Minibinder design against a Streptomyces sioyaensis transcriptional regulator

The target is a transcriptional regulator from Streptomyces sioyaensis, possibly a single domain of the full protein.

Target sequence: MTAYRVTARHAAKWWALEVPDLPGVFSQAKRLDKAEEAAREAIAVMLDVETEDVEVEIEPVLPSSRMHVG

The binder is an 83-residue minibinder with three helices.

Starting sequence: MDEETREYLEGLWQRQEALFSGGKFRRLSEAERQALIEVNRRGYRRAVRALERGEADEDEAAREFTLDLIRVYRRAIELLEAQ

The two are predicted to dock like this:
């Protein structure tokens, strides 16, 4: 069983999805509840497996506090 | 309002270019390269479809981001195919 961590960053009304363990994999979804499906599809392509065989953990990235980043 | 978004996109551009140009850290295997081409083709189609369905028309920033994603996908494919 392979569970992949997927970072989900909210940007301009989209969720940008990256997979740290699979560098280069990028996808997007309009809503977070759709992000799991989008990530599974991208990972399944990379692994050459069925989408149903991919497990993901969606990890939303909250906006950083803007304390000193200019 | 888009400072964080622009920084993300710029970072994404640079990461993709480094990885897909046969960069200093790692060369992609042929299998990885072909799979990444397919992933990027699917992402491209998904973004174009979102424009066609009006799903990115919520505001100007959403549309601009979608167009930028299309550019990201297209460039990734170009770099991967040039290998």
């Amino acid at each position: 069983m392979t569970a992949y961590r997927v970072t989900a960053r909210h940007a301009a009304k989209w969720w940008a999805l990256e997979v740290p363990d699979l560098p280069g994999v990028f996808s997007q979804a309009k809503r977070l509840d759709k992000a799991e499906e989008a990530a599974r599809e991208a990972i399944a392509v990379m692994l050459d497996v069925e989408t149903e065989d991919v497990e993901v953990e969606i990890e939303p990235v909250l906006p950083s506090s803007r304390m000193h980043v200019g | 309002m888009d400072e964080e978004t622009r920084e993300y996109l710029e970072g994404l551009w640079q990461r993709q270019e480094a990885l897909f140009s046969g960069g200093k850290f790692r060369r992609l295997s042929e299998a990885e390269r072909q799979a990444l081409i397919e992933v990027n083709r699917r992402g491209y189609r998904r973004a174009v479809r979102a424009l066609e369905r009006g799903e990115a028309d919520e505001d100007e920033a959403a549309r601009e981001f979608t167009l930028d994603l299309i550019r990201v996908y297209r460039r990734a494919i170009e770099l991967l195919e040039a290998q």

The site spans the target's strands, their adjoining loops and a helix. The target's strands present aromatic W14 and F26 among polar R9, E18 and Q28. Its loops contribute K13, P23, G24 and K30, and its helix offers a hydrophobic patch at A42, V45 and M46.

Every structure and binding outcome here is computed rather than measured. Each candidate is made from the template, the best design so far, and compared with it. All mutations are in the binder, and target residues are labelled as such.

Candidate 1. If you mutate E to K at position 4, E to R at 38 and 55, and E to Y at 58, predicted binding stays put. R38 hydrogen bonds to the backbone of target V45, a residue E38 rests against. K4 only grazes target P63, and positions 55 and 58 release target K30, with Y58 lying against target W14 instead. The gains and losses may cancel, or each may matter little. The template is unchanged.

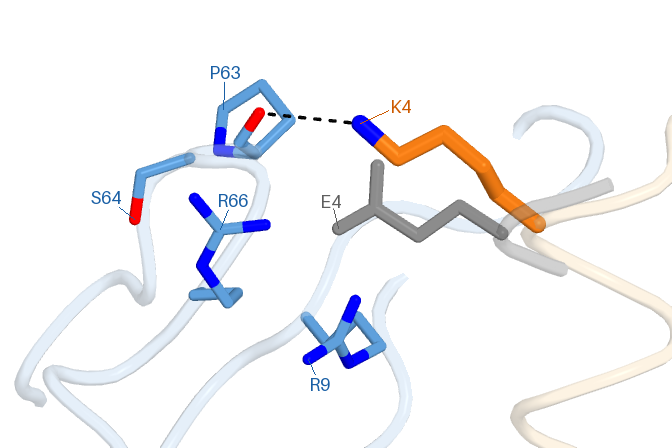
E to K at position 4, with the old side chain in gray, the new one in orange, and target R9, P63, S64 and R66 in blue. Here and below, any dashes link polar atoms that lie close in one sampled model; some don't hold up in repeat predictions, and the text doesn't count them.

Candidate 2. The variant with E to Q at position 58 is predicted to behave much like the template, which stays. Removing the charge ends the salt bridge to target K30, and binder E55 loses its backbone hydrogen bond to that lysine too. These loop contacts appear dispensable.

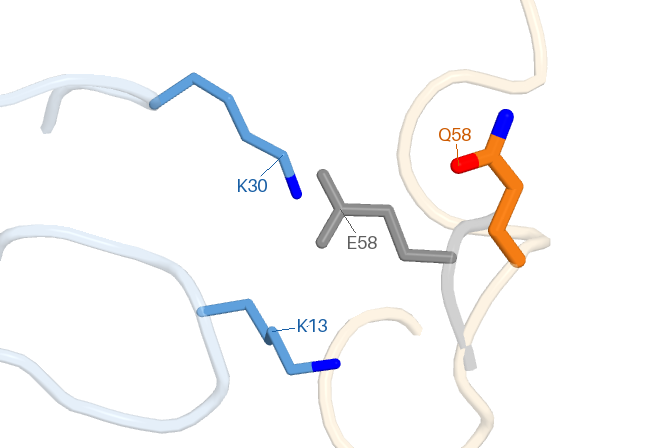
E to Q at position 58, with target K13 and K30.

Candidate 3. The changes are E to D at position 4, Y to D at 8, L to I at 19 and A to Y at 35, and the computed verdict is strongly destabilizing for binding. No reliable bound arrangement emerges, so the new contacts are unknown. In the template, Y8 lies against target R9, A16, E18 and F26 and hydrogen bonds to that glutamate. Aspartate would remove the ring and put one negative charge near another, a plausible cause that is not tested alone.

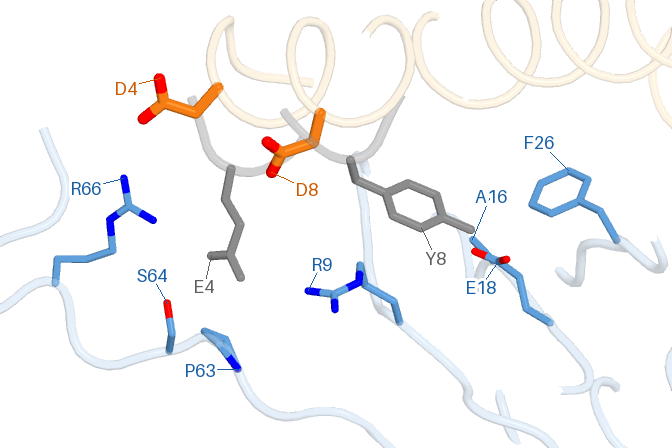
Y to D at position 8 and E to D at 4, laid onto the template's pose, with target R9, A16, E18, F26 and P63.

Candidate 4. For the variant with Y to W at position 8, A to M at 35, L to I at 36 and E to W at 58, predicted affinity declines sharply. W8 keeps much of the tyrosine's packing but loses target F26 and the hydrogen bond to target E18. I36 retains target M46 but leaves target G24, and W58 trades its salt bridge for contact with target K13. M35 newly reaches target D48, which apparently does not compensate.

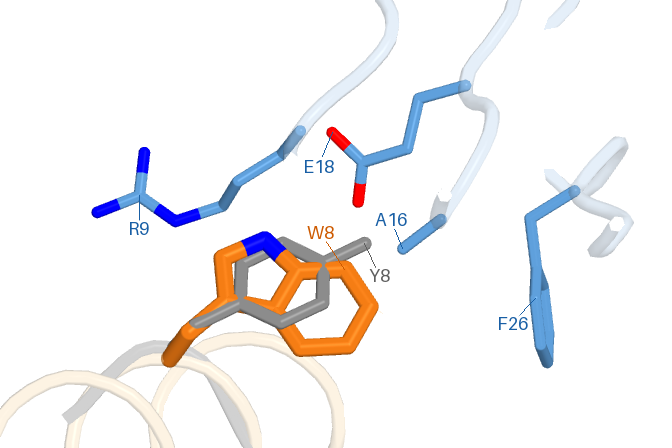
Y to W at position 8, with target R9, A16, E18 and F26.

Candidate 5. If you mutate E to W at position 7 and L to T at 36, predicted binding goes down. Position 7 has no lasting contact with the target in either form. L36 sits against target G24 and M46, which the shorter, more polar threonine hardly reaches, so lost hydrophobic packing is the likelier explanation.

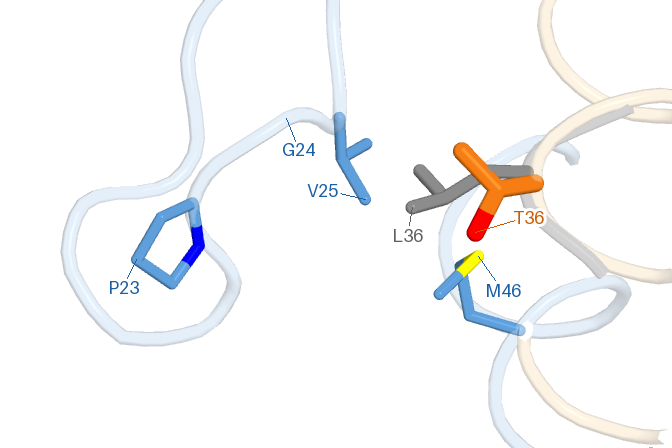
L to T at position 36, with target P23, G24, V25 and M46.

Candidate 6. The variant with R to K at position 15, V to A at 39, T to S at 66 and Y to F at 73 is modelled as a severely compromised binder. K15 preserves the salt bridge to target E18, and S66 the hydrogen bond to target W14. However, A39 gives up nearly all of valine's packing against target A42, V45 and M46, and F73 lacks the hydroxyl that bonds to target Q28. Either loss could contribute.

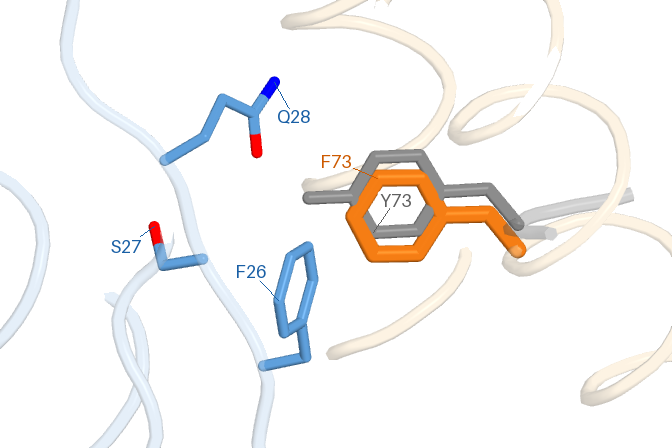
Y to F at position 73, with target F26, S27 and Q28.

Candidate 7. With A to S at position 62 and F to V at 65, the computed verdict is stabilizing for binding. S62 touches target K13 as alanine does. V65 keeps target A11 and A12 but leaves target W14, which binder L69 now contacts, while binder D59 loses its salt bridge to target K13. These shifts do not clearly explain the gain. Both mutations enter the template.

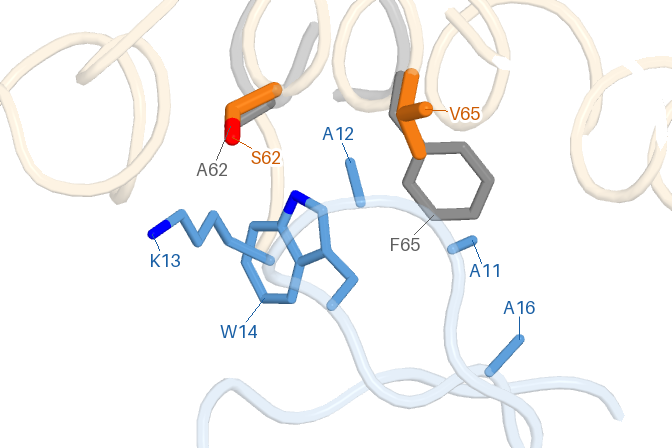
F to V at position 65 and A to S at 62, with target A11, A12, K13 and W14.

Candidate 8. For the variant with Y to E at position 8 and F to L at 20, predicted affinity declines steeply. E8 abandons the tyrosine's place against target R9, A16 and E18 and merely brushes target P63, perhaps repelled by the target glutamate. L20 loses phenylalanine's contact with target G24. Binder L12 also comes off target F26, and binder R15 ends up near the like charge of target R9, suggesting a wider disturbance of the binder's first helix.

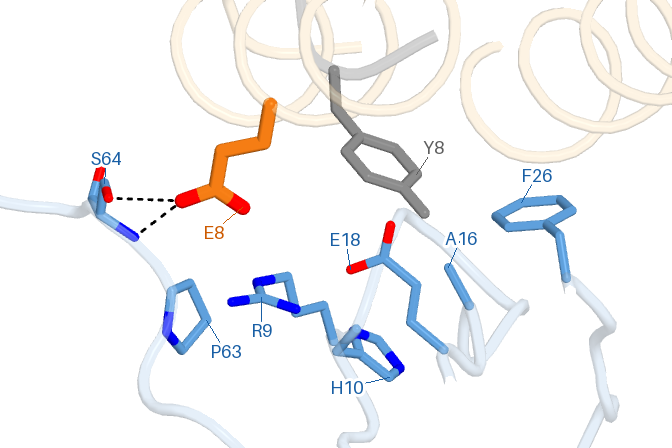
Y to E at position 8, with target R9, A16, E18, F26 and P63.

Candidate 9. If you mutate L to Y at position 36, E to R at 38, R to H at 42 and V to F at 65, predicted binding goes up. Y36 keeps leucine's contacts, extends to target P23 and hydrogen bonds to its backbone. R38 bonds to the backbone of target V45 and M46, where carbonyls near a helix end would suit arginine. H42 stays on target V45, and the restored F65 regains target W14. Binder Q16 also engages target G24 and F26. The added backbone bonds may explain the gain, though no mutation is isolated. All four are carried forward.

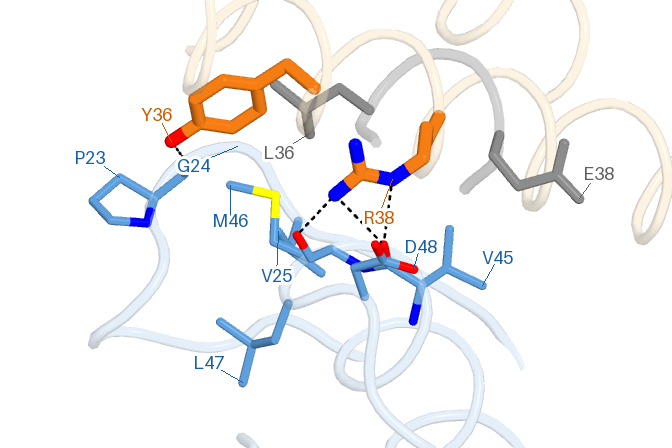
L to Y at position 36 and E to R at 38, with target P23, G24, V45 and M46.

Candidate 10. The variant with D to E at position 2 and E to Q at 55 is predicted to bind about as well as the template. Position 2 makes no persistent contact either way. Where E55 only skims target W14 and K30, Q55 rests on the tryptophan and makes a backbone hydrogen bond to the lysine, without evident benefit. Neither mutation is kept.

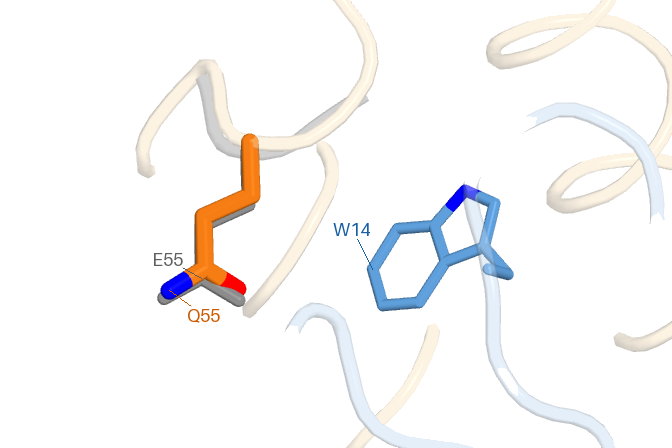
E to Q at position 55, with target W14.

Candidate 11. The changes are L to R at position 12, R to K at 46, E to Y at 58 and L to I at 69, and the computed verdict is strongly destabilizing for binding. R12 still meets target F26 but brings a charge to a hydrophobic contact. K46 exchanges hydrogen bonds to target S27 and the backbone of target Q28 for a salt bridge with target E41. Y58 holds target K30 by a hydrogen bond in place of a salt bridge. I69 loses most of leucine's packing on target F26 and Q28, and binder Q16 disengages. A poorer fit around target F26 is a reasonable inference.

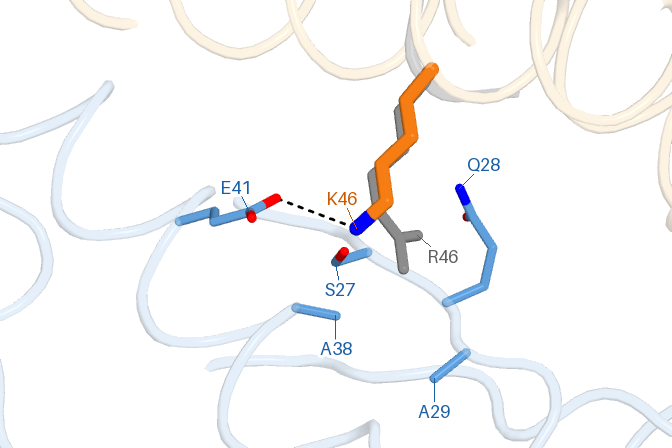
R to K at position 46, with target S27, Q28 and E41.

Candidate 12. For the variant with R to V at position 38 and E to Q at 55, predicted affinity holds steady. V38 replaces arginine's bonds to the target backbone with packing against target V45, joined by binder V39, while Q55 again meets target W14. Nonpolar contact seems able to stand in for those bonds. The template keeps R38 and E55.

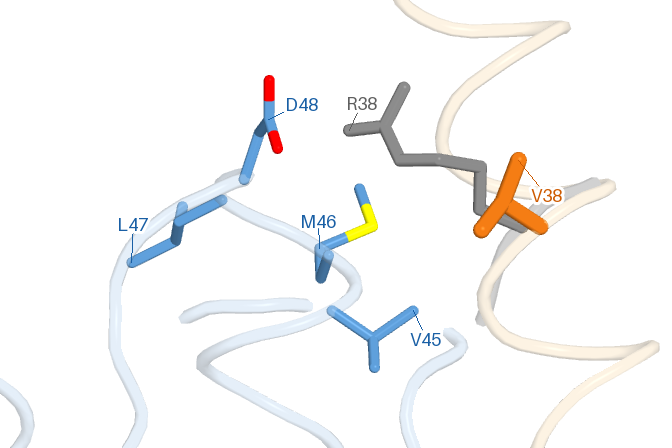
R to V at position 38, with target V45, M46, L47 and D48.

Candidate 13. If you mutate E to D at position 55, predicted binding stays put. The shorter residue turns glancing contacts into packing on target W14 and a backbone hydrogen bond to target K30. Closer contact from this binder loop again seems to add little, and the template stands.

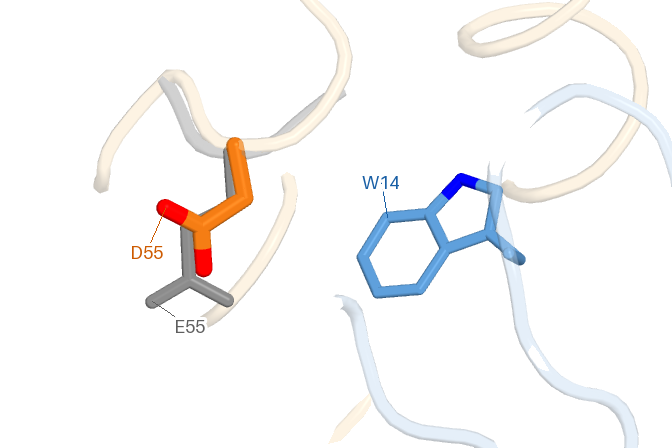
E to D at position 55, with target W14.

Candidate 14. The variant with E to W at position 4, Y to H at 8, T to M at 66 and Y to V at 73 is modelled as a compromised binder. W4 gains packing on target R9, L62 and P63, and M66 swaps a hydrogen bond to target W14 for packing on target W14 and Q28. H8, however, retains only target A16, and V73 still touches target F26 but cannot bond to its backbone. Losing the tyrosines probably outweighs the added surface.

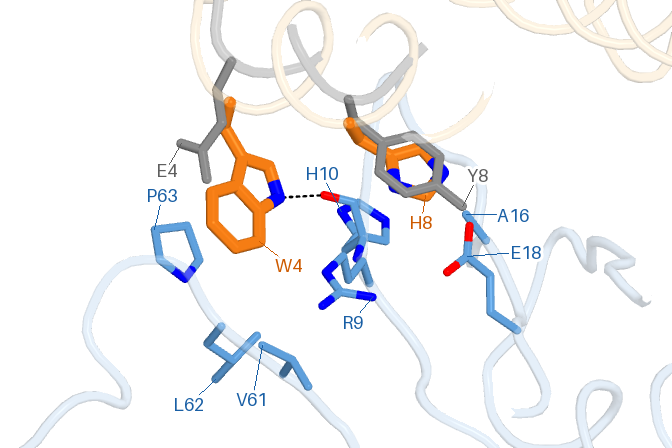
E to W at position 4 and Y to H at 8, with target R9, H10, A16, E18, L62 and P63.

Candidate 15. With E to D at position 58 and A to I at 61, the computed verdict is neutral for binding. D58 keeps the charge and the salt bridge to target K30, and the larger I61 settles against target A12, which alanine scarcely reaches. Binder Y73 gains a hydrogen bond while binder R46 and S62 lose some bonding, possibly an even trade. Neither mutation is retained.

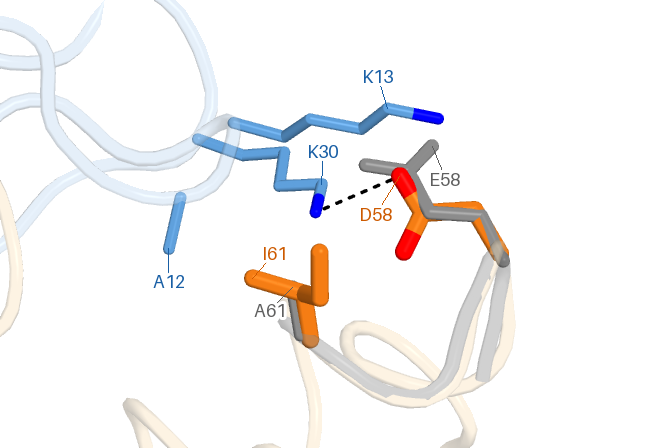
E to D at position 58 and A to I at 61, with target A12, K13 and K30.

Candidate 16. For the variant with F to Y at position 65, predicted affinity holds steady. Either ring covers target A11, A12 and W14, and the added hydroxyl finds no hydrogen-bond partner on the target. The template keeps F65.

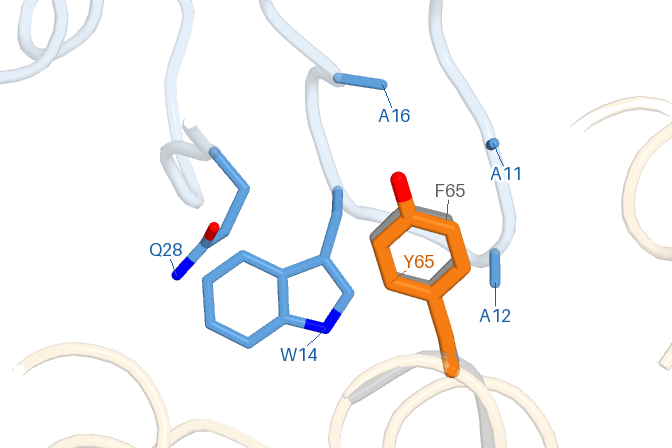
F to Y at position 65, with target A11, A12 and W14.

Candidate 17. If you mutate T to L at position 66, predicted binding goes up. Threonine hydrogen bonds to target W14, whereas leucine packs against it, and the broad indole ring plausibly favors a larger nonpolar neighbor. Binder S62 still supplies hydrogen bonding to that tryptophan. Binder Y73 gains a bond to target Q28, although binder R46 loses target S27 and binder L69 leaves target F26. L66 enters the template.

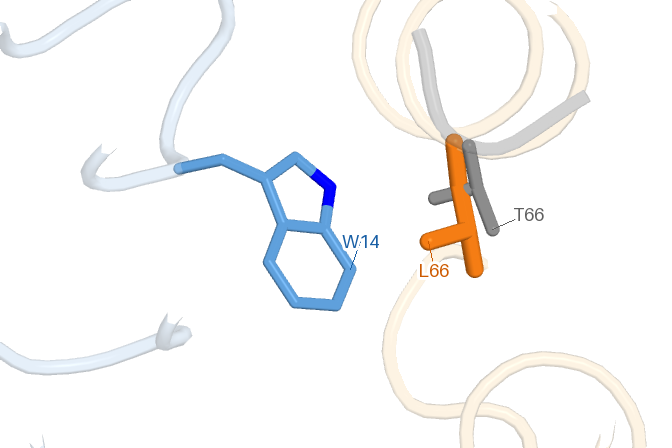
T to L at position 66, with target W14.

Candidate 18. The variant with Q to W at position 16, L to F at 19, L to M at 69 and Y to W at 73 is modelled as a severely compromised binder. W16 loses glutamine's bond to the backbone of target G24, and W73 loses tyrosine's bonds to target Q28 and the backbone of target F26. F19 stays on target P23, while M69 shifts from target Q28 to target F26. All of W16, M69 and W73 lean on that phenylalanine, but their bulk apparently cannot replace the polar contacts.

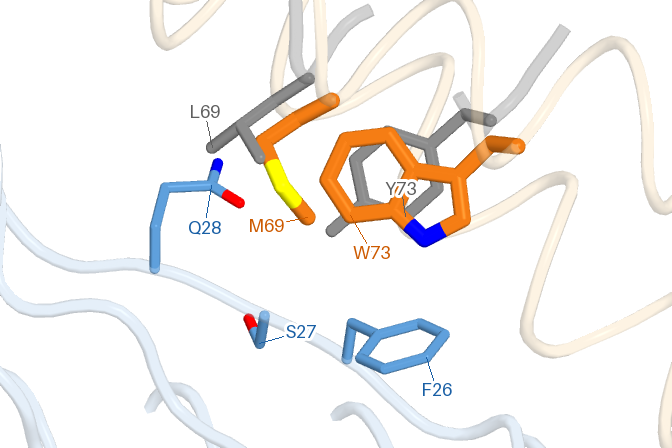
Y to W at position 73 and L to M at 69, with target F26, S27 and Q28.

The best design is candidate 17, which has a confidently modelled interface and is predicted to bind far better than the start. It carries L to Y at position 36, E to R at 38, R to H at 42, A to S at 62 and T to L at 66. Position 65 is back to its original phenylalanine.

Final sequence: MDEETREYLEGLWQRQEALFSGGKFRRLSEAERQAYIRVNRHGYRRAVRALERGEADEDEASREFLLDLIRVYRRAIELLEAQ

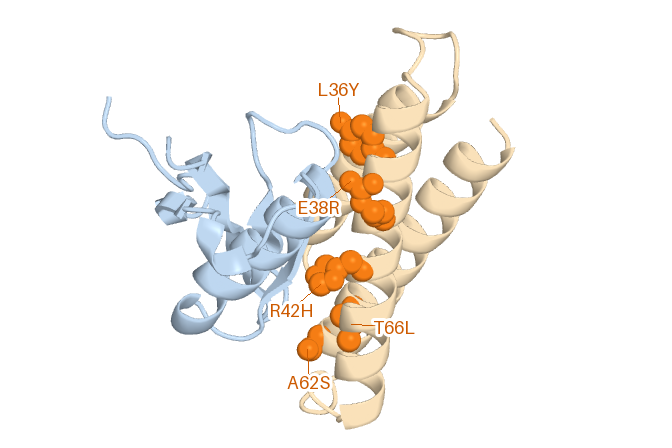
The final complex, with the target in pale blue, the binder in pale orange and side chains that differ from the start as orange spheres.

The predictions favor a binder that covers the target's hydrophobic patches and hydrogen bonds to the groups beside them. Tyrosine does both at binder position 8, against target R9, A16 and E18, and at 73, against target F26 and Q28. Every candidate replacing either tyrosine fares worse, even with another aromatic, though always alongside other mutations. Binder L12, Q16 and L69 line the same region, and binder R15 pairs with target E18.

Around target W14, the favored arrangement is leucine at binder position 66, the only gain traced to a single mutation, with serine at 62 and phenylalanine or tyrosine at 65. Between target P23 and the target helix, it is tyrosine at 36 and valine at 39, with arginine or valine at 38, on evidence from combined mutations. Binder loop positions 55 and 58 tolerate several side chains but show no gain.

The predictions argue against acidic residues at binder position 8, smaller side chains at 36 or 39, and trading the hydrogen-bonding groups at 16 and 73 for bulk.